A nanobody against Ten1, one change at a time

The starting design is a 118-residue nanobody modelled against Ten1, a subunit of the telomere-associated CST complex, from a Dothideomycetes fungus. All structures and outcomes here are computed, and none has been checked by experiment.

Target: MSGPVPSNLVLLGDLGKCAPGTKVRFLGCVEEYVIKTGTLRLKHDFSASSAPVVANVDIEHVLERVKRSDLELGTWLNVIGHVEHRPEKGVFIQAVAIWDAGNVDLKAYEKAVEKRKEVG

Starting nanobody: QVQLVESGGGLVQAGGSLRLSCAASGSTSGILNMGWYRQAPGKQRDFLAVILKIGITGYADSVKGRFTISRDNAKNTAYLQMNSLKVEDTAVYYCAAGRSARLEFDYWGQGTQVTVSS

Folding the sequences together gives this model.
């Protein structure tokens, strides 16, 4: 459930282009949880021609609402959150919602994101 | 207020195994992480392992592969299975718990002595 501020549907690889504070929605696949910083690393290997892009997602505020199975390696997740730029750590997302994407059609998702950019 | 009580410490031969338990009581519904630290005489308290309420774990490199953390959320209890124990594992072992998804802890137990003899 989004709050009253609408989120921008984006590809994970484009998160670095978003201004700090931007509310985004994206898909990512669980790669790792970094205990020291409390961050979930999500990847999107959709375009396999280059090094994988990783999103750093702070899940502290949503941890009580997610299930263990949602965070297993290889699980695809929807994320809604706010972009933060951390100078030495890169782009972080402060999650406000996370849920299992289920049987996501990645090509359909990518097309939906591109269509939103064209409309504007 | 949360109270943590460790148990299962004692004397064990090198190469042996020991299982520590940490029972949390009181206002435990807000606990998101539980972990284990140890402190040998004259040394700083060292991180060993942490487990989140949802089952994600982390380990210090020094114990990875020998120690396993687990938890029983219904009992508000965390466990540390210690295998292949060495004399240098001799220390007071402390349970920790907190309201964080990271290595930040609000509550500490009194500790339990583990002594590994050669």
């Amino acid at each position: 459930m989004s709050g009253p501020v609408p989120s921008n549907l984006v590809l994970l690889g484009d998160l670095g282009k978003c201004a700090p504070g931007t509310k985004v929605r994206f898909l990512g696949c669980v790669e790792e949880y970094v205990i020291k910083t409390g961050t979930l690393r999500l990847k999107h290997d959709f375009s396999a021609s280059s090094a994988p892009v990783v999103a750093n997602v702070d899940i502290e505020h949503v941890l009580e609402r997610v299930k263990r199975s949602d965070l297993e390696l290889g699980t695809w997740l929807n994320v809604i959150g706010h972009v933060e730029h951390r100078p030495e750590k890169g782009v972080f997302i402060q999650a406000v919602a996370i849920w299992d994407a289920g049987n996501v059609d990645l090509k359909a998702y990518e097309k939906a994101v591109e269509k939103r950019k064209e409309v504007g | 207020q949360v109270q943590l009580v460790e148990s299962g410490g004692g004397l064990v031969q090198a190469g042996g195994s020991l299982r520590l338990s940490c029972a949390a009581s009181g206002s435990t519904s807000g606990i998101l992480n539980m972990g284990w630290y140890r402190q040998a005489p004259g040394k700083q308290r060292d991180f060993l392992a942490v487990i989140l309420k949802i089952g994600i774990t982390g380990y210090a490199d020094s114990v990875k592969g020998r120690f396993t953390i687990s938890r029983d959320n219904a009992k508000n209890t965390a466990y540390l299975q210690m295998n292949s124990l060495k004399v240098e594992d001799t220390a007071v072992y402390y349970c920790a718990a907190g309201r964080s998804a990271r290595l930040e802890f609000d509550y500490w137990g009194q500790g339990t002595q583990v002594t590994v003899s050669s």

Numbering runs sequentially along each chain, with no antibody scheme. The nanobody's L32 in CDR1 rests against the target's helical L63 and E64. In CDR2, V50, L52, I54 and I56 cover a largely hydrophobic patch made of the target's Y33, I35, L63 and L71. In CDR3, A101 makes a backbone hydrogen bond to the target's Y33, R102 forms salt bridges with its D58 and E60, and L103 lies against its I35 and K36.

Each candidate is made from, and compared with, the best design so far, called the working design. Changes always name nanobody residues.

What does V50→H do to a valine that sits against the target's I35? Prediction: a large loss. The model cannot place this candidate reliably, perhaps because a bigger, polar ring fits poorly beside the isoleucine.

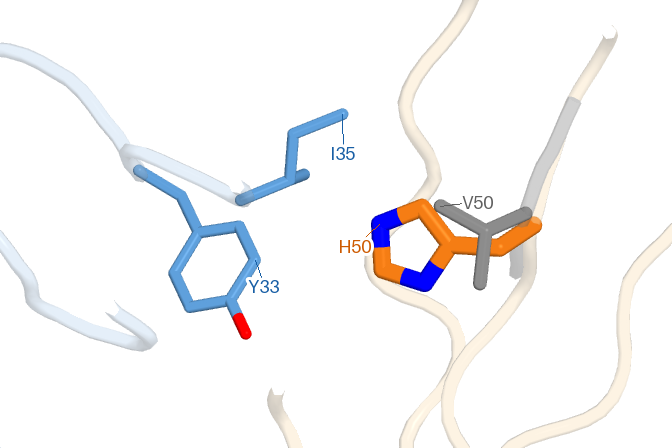
V50→H near the target's Y33 and I35, with the old side chain gray, the new one orange and target residues blue. Only one of the repeated predictions is pictured each time, with dashes for its possible hydrogen bonds; a bond that most other predictions lack is treated as absent in the text.

How does G30→S/I54→L fare, when G30 has no consistent partner and I54 touches the target's L63 and L71? Prediction: the modelled interaction gets weaker. The binding position becomes uncertain, and either change could be responsible.

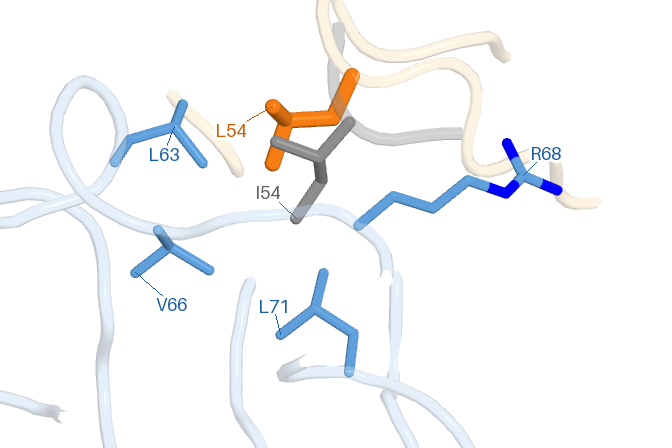
I54→L with the target's L63, V66, R68 and L71.

What about L103→D, replacing the leucine that lies along the target's I35 and K36? Prediction: neutral, so leucine stays. The aspartate only grazes those residues, which suggests that the leucine's bulk contributes little.

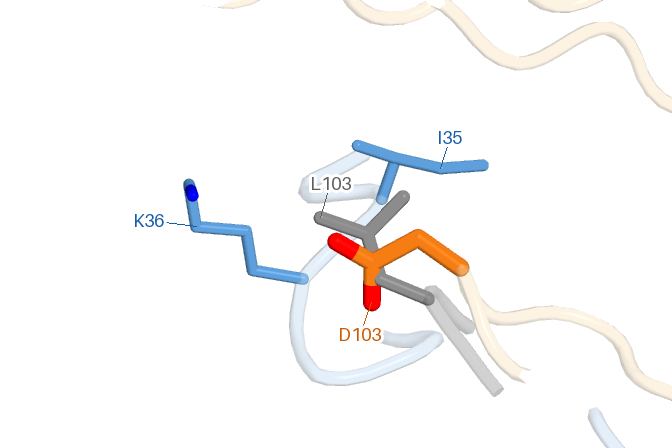
L103→D with the target's I35 and K36.

What follows from I54→L/R102→V? I54 meets the target's L63 and L71, while R102 rests on its T37 and pairs with D58 and E60. Prediction: strongly deleterious, leaving no trustworthy model of the complex. Valine cannot form salt bridges, a plausible cost, but the effects of the two changes cannot be separated.

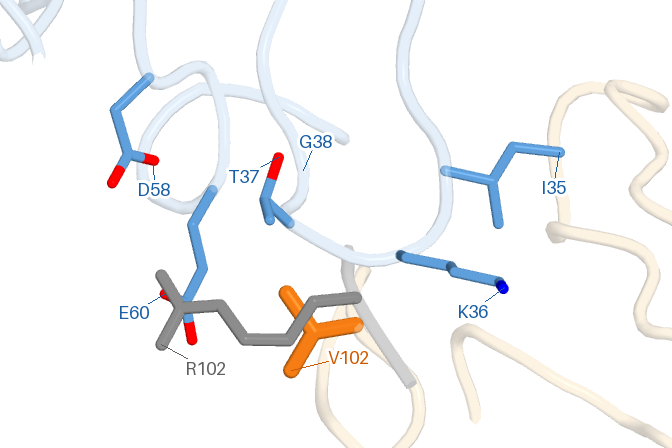
R102→V with the target's I35, K36, T37, G38, D58 and E60.

Does S100→F matter, at a CDR3 serine that just brushes the target's E60? Prediction: a gain, and F100 enters the working design. The phenylalanine hardly touches E60 either, so its own contacts do not explain the result. Nearby, L103 gains a backbone-to-backbone hydrogen bond with the target's K36, and R102 loses its salt bridge to D58. The ring may act by shifting the loop.

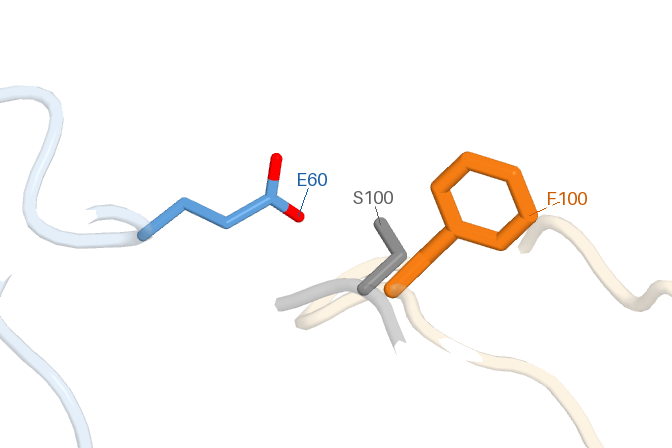
S100→F beside the target's E60.

What happens with I54→N, where the isoleucine now leans on the target's L63? Prediction: the modelled interaction gets stronger, and N54 is kept. Asparagine retains that contact and adds a hydrogen bond to the backbone of the target's V66. The nanobody's L52 and K53 reach L63 and E64 respectively, while G55 loses a backbone hydrogen bond to the target's R68. The amide probably helps by finding a polar partner beside the hydrophobic patch.

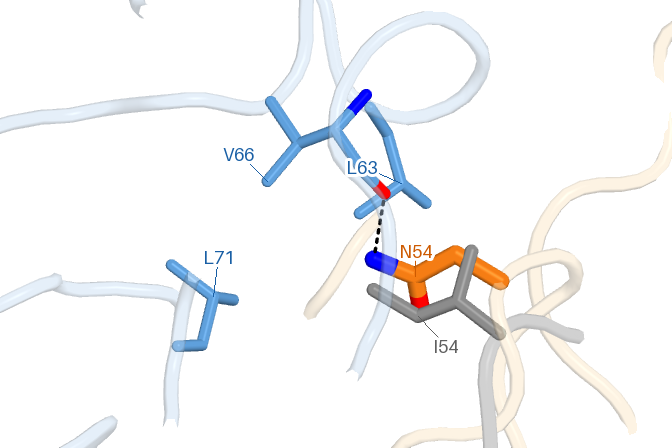
I54→N with the target's L63, V66 and L71.

What is the effect of L32→G, at another residue touching the target's L63? Prediction: the modelled interaction is much weaker, with no dependable placement. Glycine likely leaves L63 less covered and may loosen CDR1.

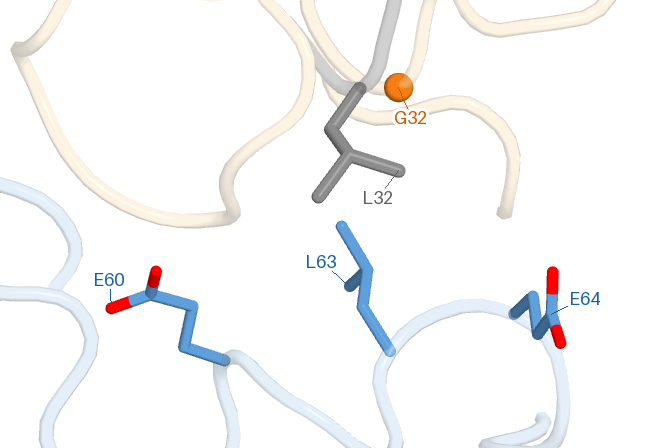
L32→G with the target's E60, L63 and E64.

How does L103→E compare, given that the leucine contacts the target's I35 and K36 and bonds to both backbone to backbone? Prediction: essentially no change, and leucine remains. Glutamate forms a salt bridge with K36 and keeps the backbone bond to I35, but gives up the other bond and the packing. The exchange appears to be even.

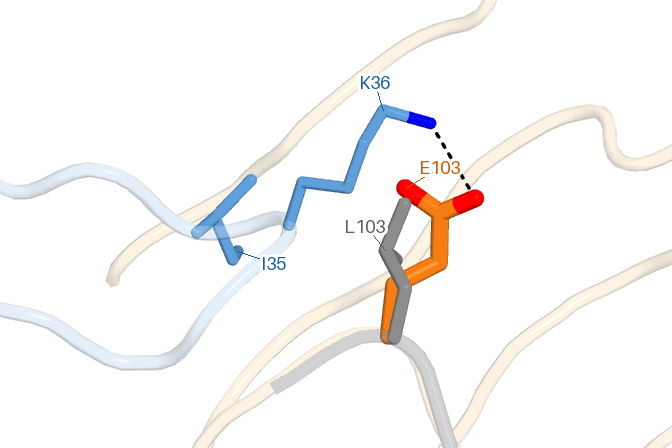
L103→E with the target's I35 and K36.

What comes of L32→Y/G58→D, with L32 against the target's L63 and the nanobody's G58 just skimming I35? Prediction: a loss. Tyrosine still meets L63, aspartate presses against I35, and G55 regains its bond to R68. However, L52 leaves the target's Y33 and L63, and K53 stops resting on E64. A charge against a hydrophobic residue may be costly, though neither change is tested alone.

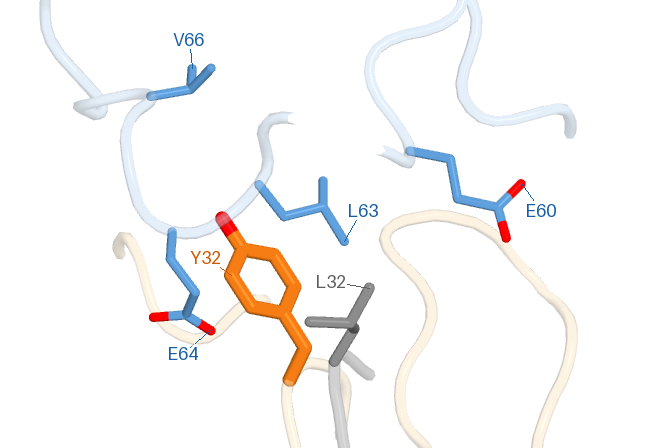
L32→Y with the target's E60, L63, E64 and V66.

What does N54→L do, where asparagine touches the target's L63 and bonds to the V66 backbone? Prediction: deleterious. Leucine keeps the L63 contact but cannot make the hydrogen bond. I56 gains contact with the target's I35, while L52 loses I35 and L63, and K53 loses E64. The missing bond and the rearranged CDR2 may both contribute.

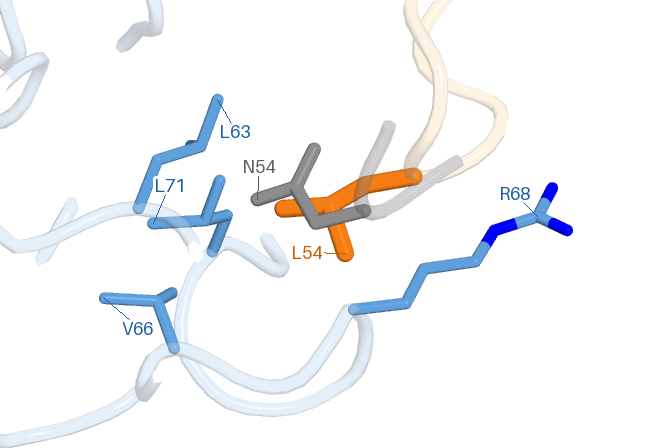
N54→L with the target's L63, V66, R68 and L71.

And I56→G, at the residue spanning the target's Y33 and L71? Prediction: a steep loss, and the model no longer settles on a binding position. Removing the side chain presumably uncovers both hydrophobic partners.

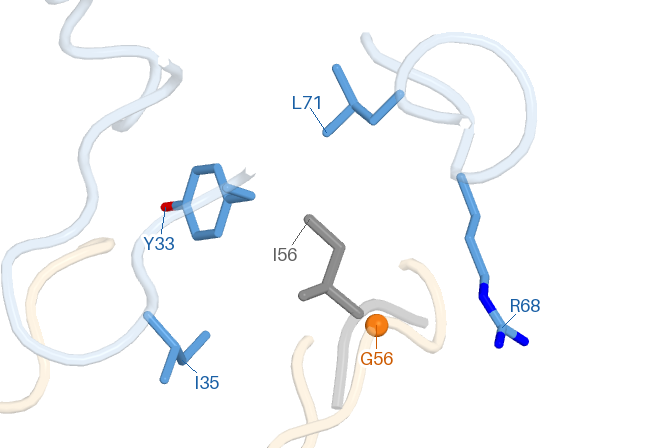
I56→G, laid onto the earlier design's pose, with the target's Y33, I35, R68 and L71.

What about L32→Y/N54→I, when both old residues touch the target's L63 and N54 also bonds to V66? Prediction: beneficial, and both changes are carried forward. Y32 stays on L63, I54 now lies against the target's R68, and G55 recovers its backbone bond to R68. L52 and K53 lose the same contacts as with L32→Y/G58→D, so those losses need not be harmful in themselves. This candidate differs only by Y32 from the earlier S100→F design, which it surpasses, so tyrosine appears to help when position 54 is isoleucine. Its broader ring may cover L63 better.

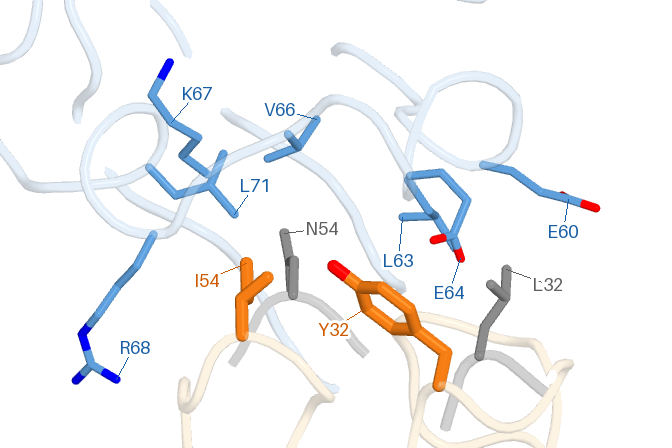
L32→Y/N54→I with the target's E60, L63, E64, V66, K67, R68 and L71.

How does G58→R fare, at the glycine on the edge of the target's I35? Prediction: the modelled interaction gets far weaker, and the placement is unreliable. Together with the aspartate candidate, this hints that there is little room for a charged side chain here.

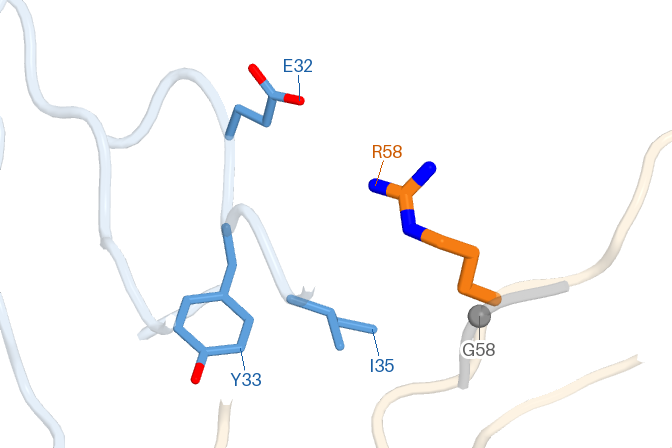
G58→R with the target's E32, Y33 and I35.

What follows from I56→Q/T57→S, where I56 rests on the target's L71 and T57 lightly touches I35? Prediction: a loss. Both new residues keep the same partners, so the contacts offer no clear explanation. Polar glutamine may suit L71 less well, but serine could share the blame.

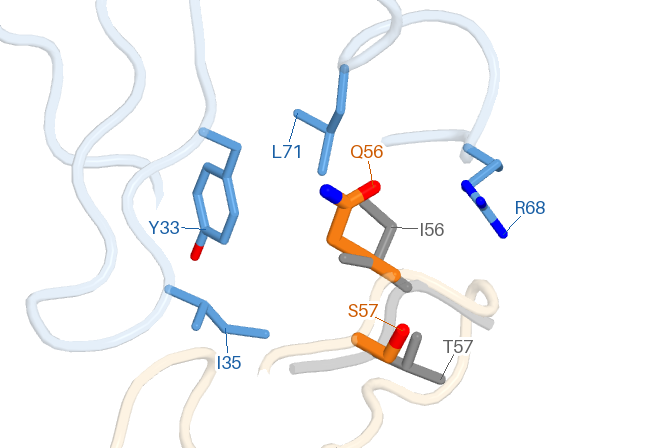
I56→Q/T57→S with the target's Y33, I35, R68 and L71.

Does T28→V matter, at a CDR1 residue with no lasting target contact? Prediction: neutral, and threonine is retained. Valine also stays clear of the target. Elsewhere, L52 regains the target's Y33 and K53 loses a salt bridge with E64, with no evident net effect.

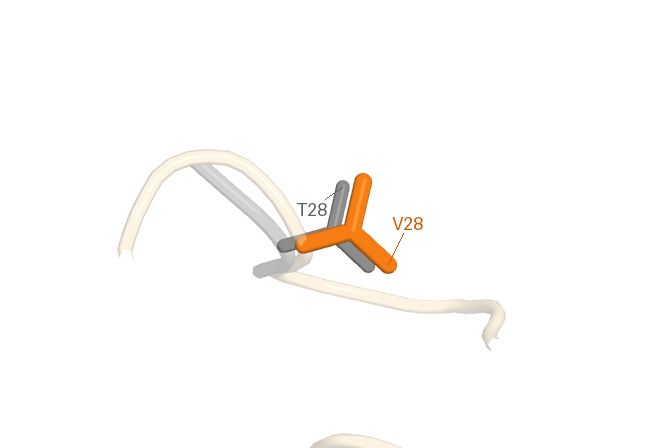
T28→V, with no target residue close enough to be drawn.

What does I54→G do, now that the isoleucine lies against the target's R68? Prediction: strongly deleterious. Glycine scarcely reaches R68, and G55 loses its backbone bond to that residue. The isoleucine likely both covers the arginine's nonpolar stem and steadies the turn.

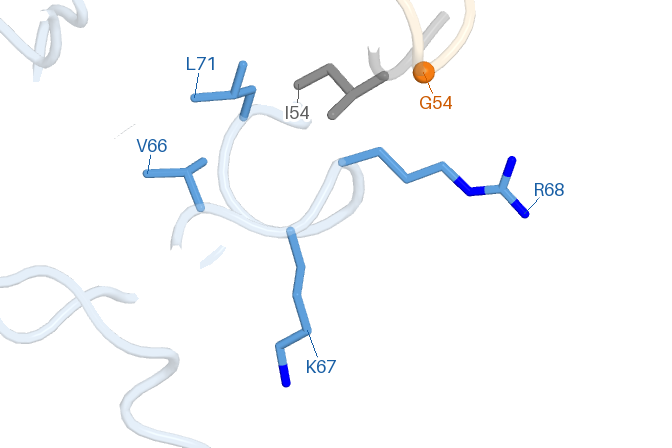
I54→G with the target's V66, K67, R68 and L71.

The best design overall is the start plus L32→Y/S100→F. Its interface is modelled with confidence, and its predicted interaction is far stronger than the starting design's.

Final nanobody: QVQLVESGGGLVQAGGSLRLSCAASGSTSGIYNMGWYRQAPGKQRDFLAVILKIGITGYADSVKGRFTISRDNAKNTAYLQMNSLKVEDTAVYYCAAGRFARLEFDYWGQGTQVTVSS

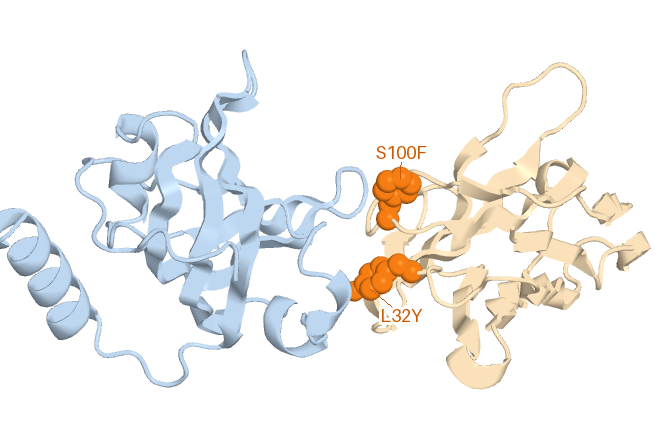
The whole final complex, target in pale blue and nanobody in pale orange, with side chains that differ from the start as orange spheres.

For this target, the predictions favor hydrophobic cover from CDR1 and CDR2. That means a large side chain at nanobody position 32 against the target's L63, with tyrosine preferred alongside I54, a compact valine at 50 against I35, and isoleucine at 56 against L71. Position 54 works as isoleucine, lying on the target's R68 while G55 bonds to it, or as asparagine, bonding to the V66 backbone. The nanobody's L52 on I35 and K53 paired with E64 also belong to the final interface, though neither is varied.

In CDR3, the predictions favor phenylalanine at 100, apparently for an indirect effect. Backbone bonds from A101 and L103 reach the target's Y33 and K36, and position 103 tolerates acidic side chains. R102, paired with the target's E60, seems worth keeping, although it is never changed alone. The predictions argue against glycine at 32, 54 or 56, histidine at 50, leucine at 54 and arginine at 58, and more tentatively against aspartate at 58 or glutamine at 56.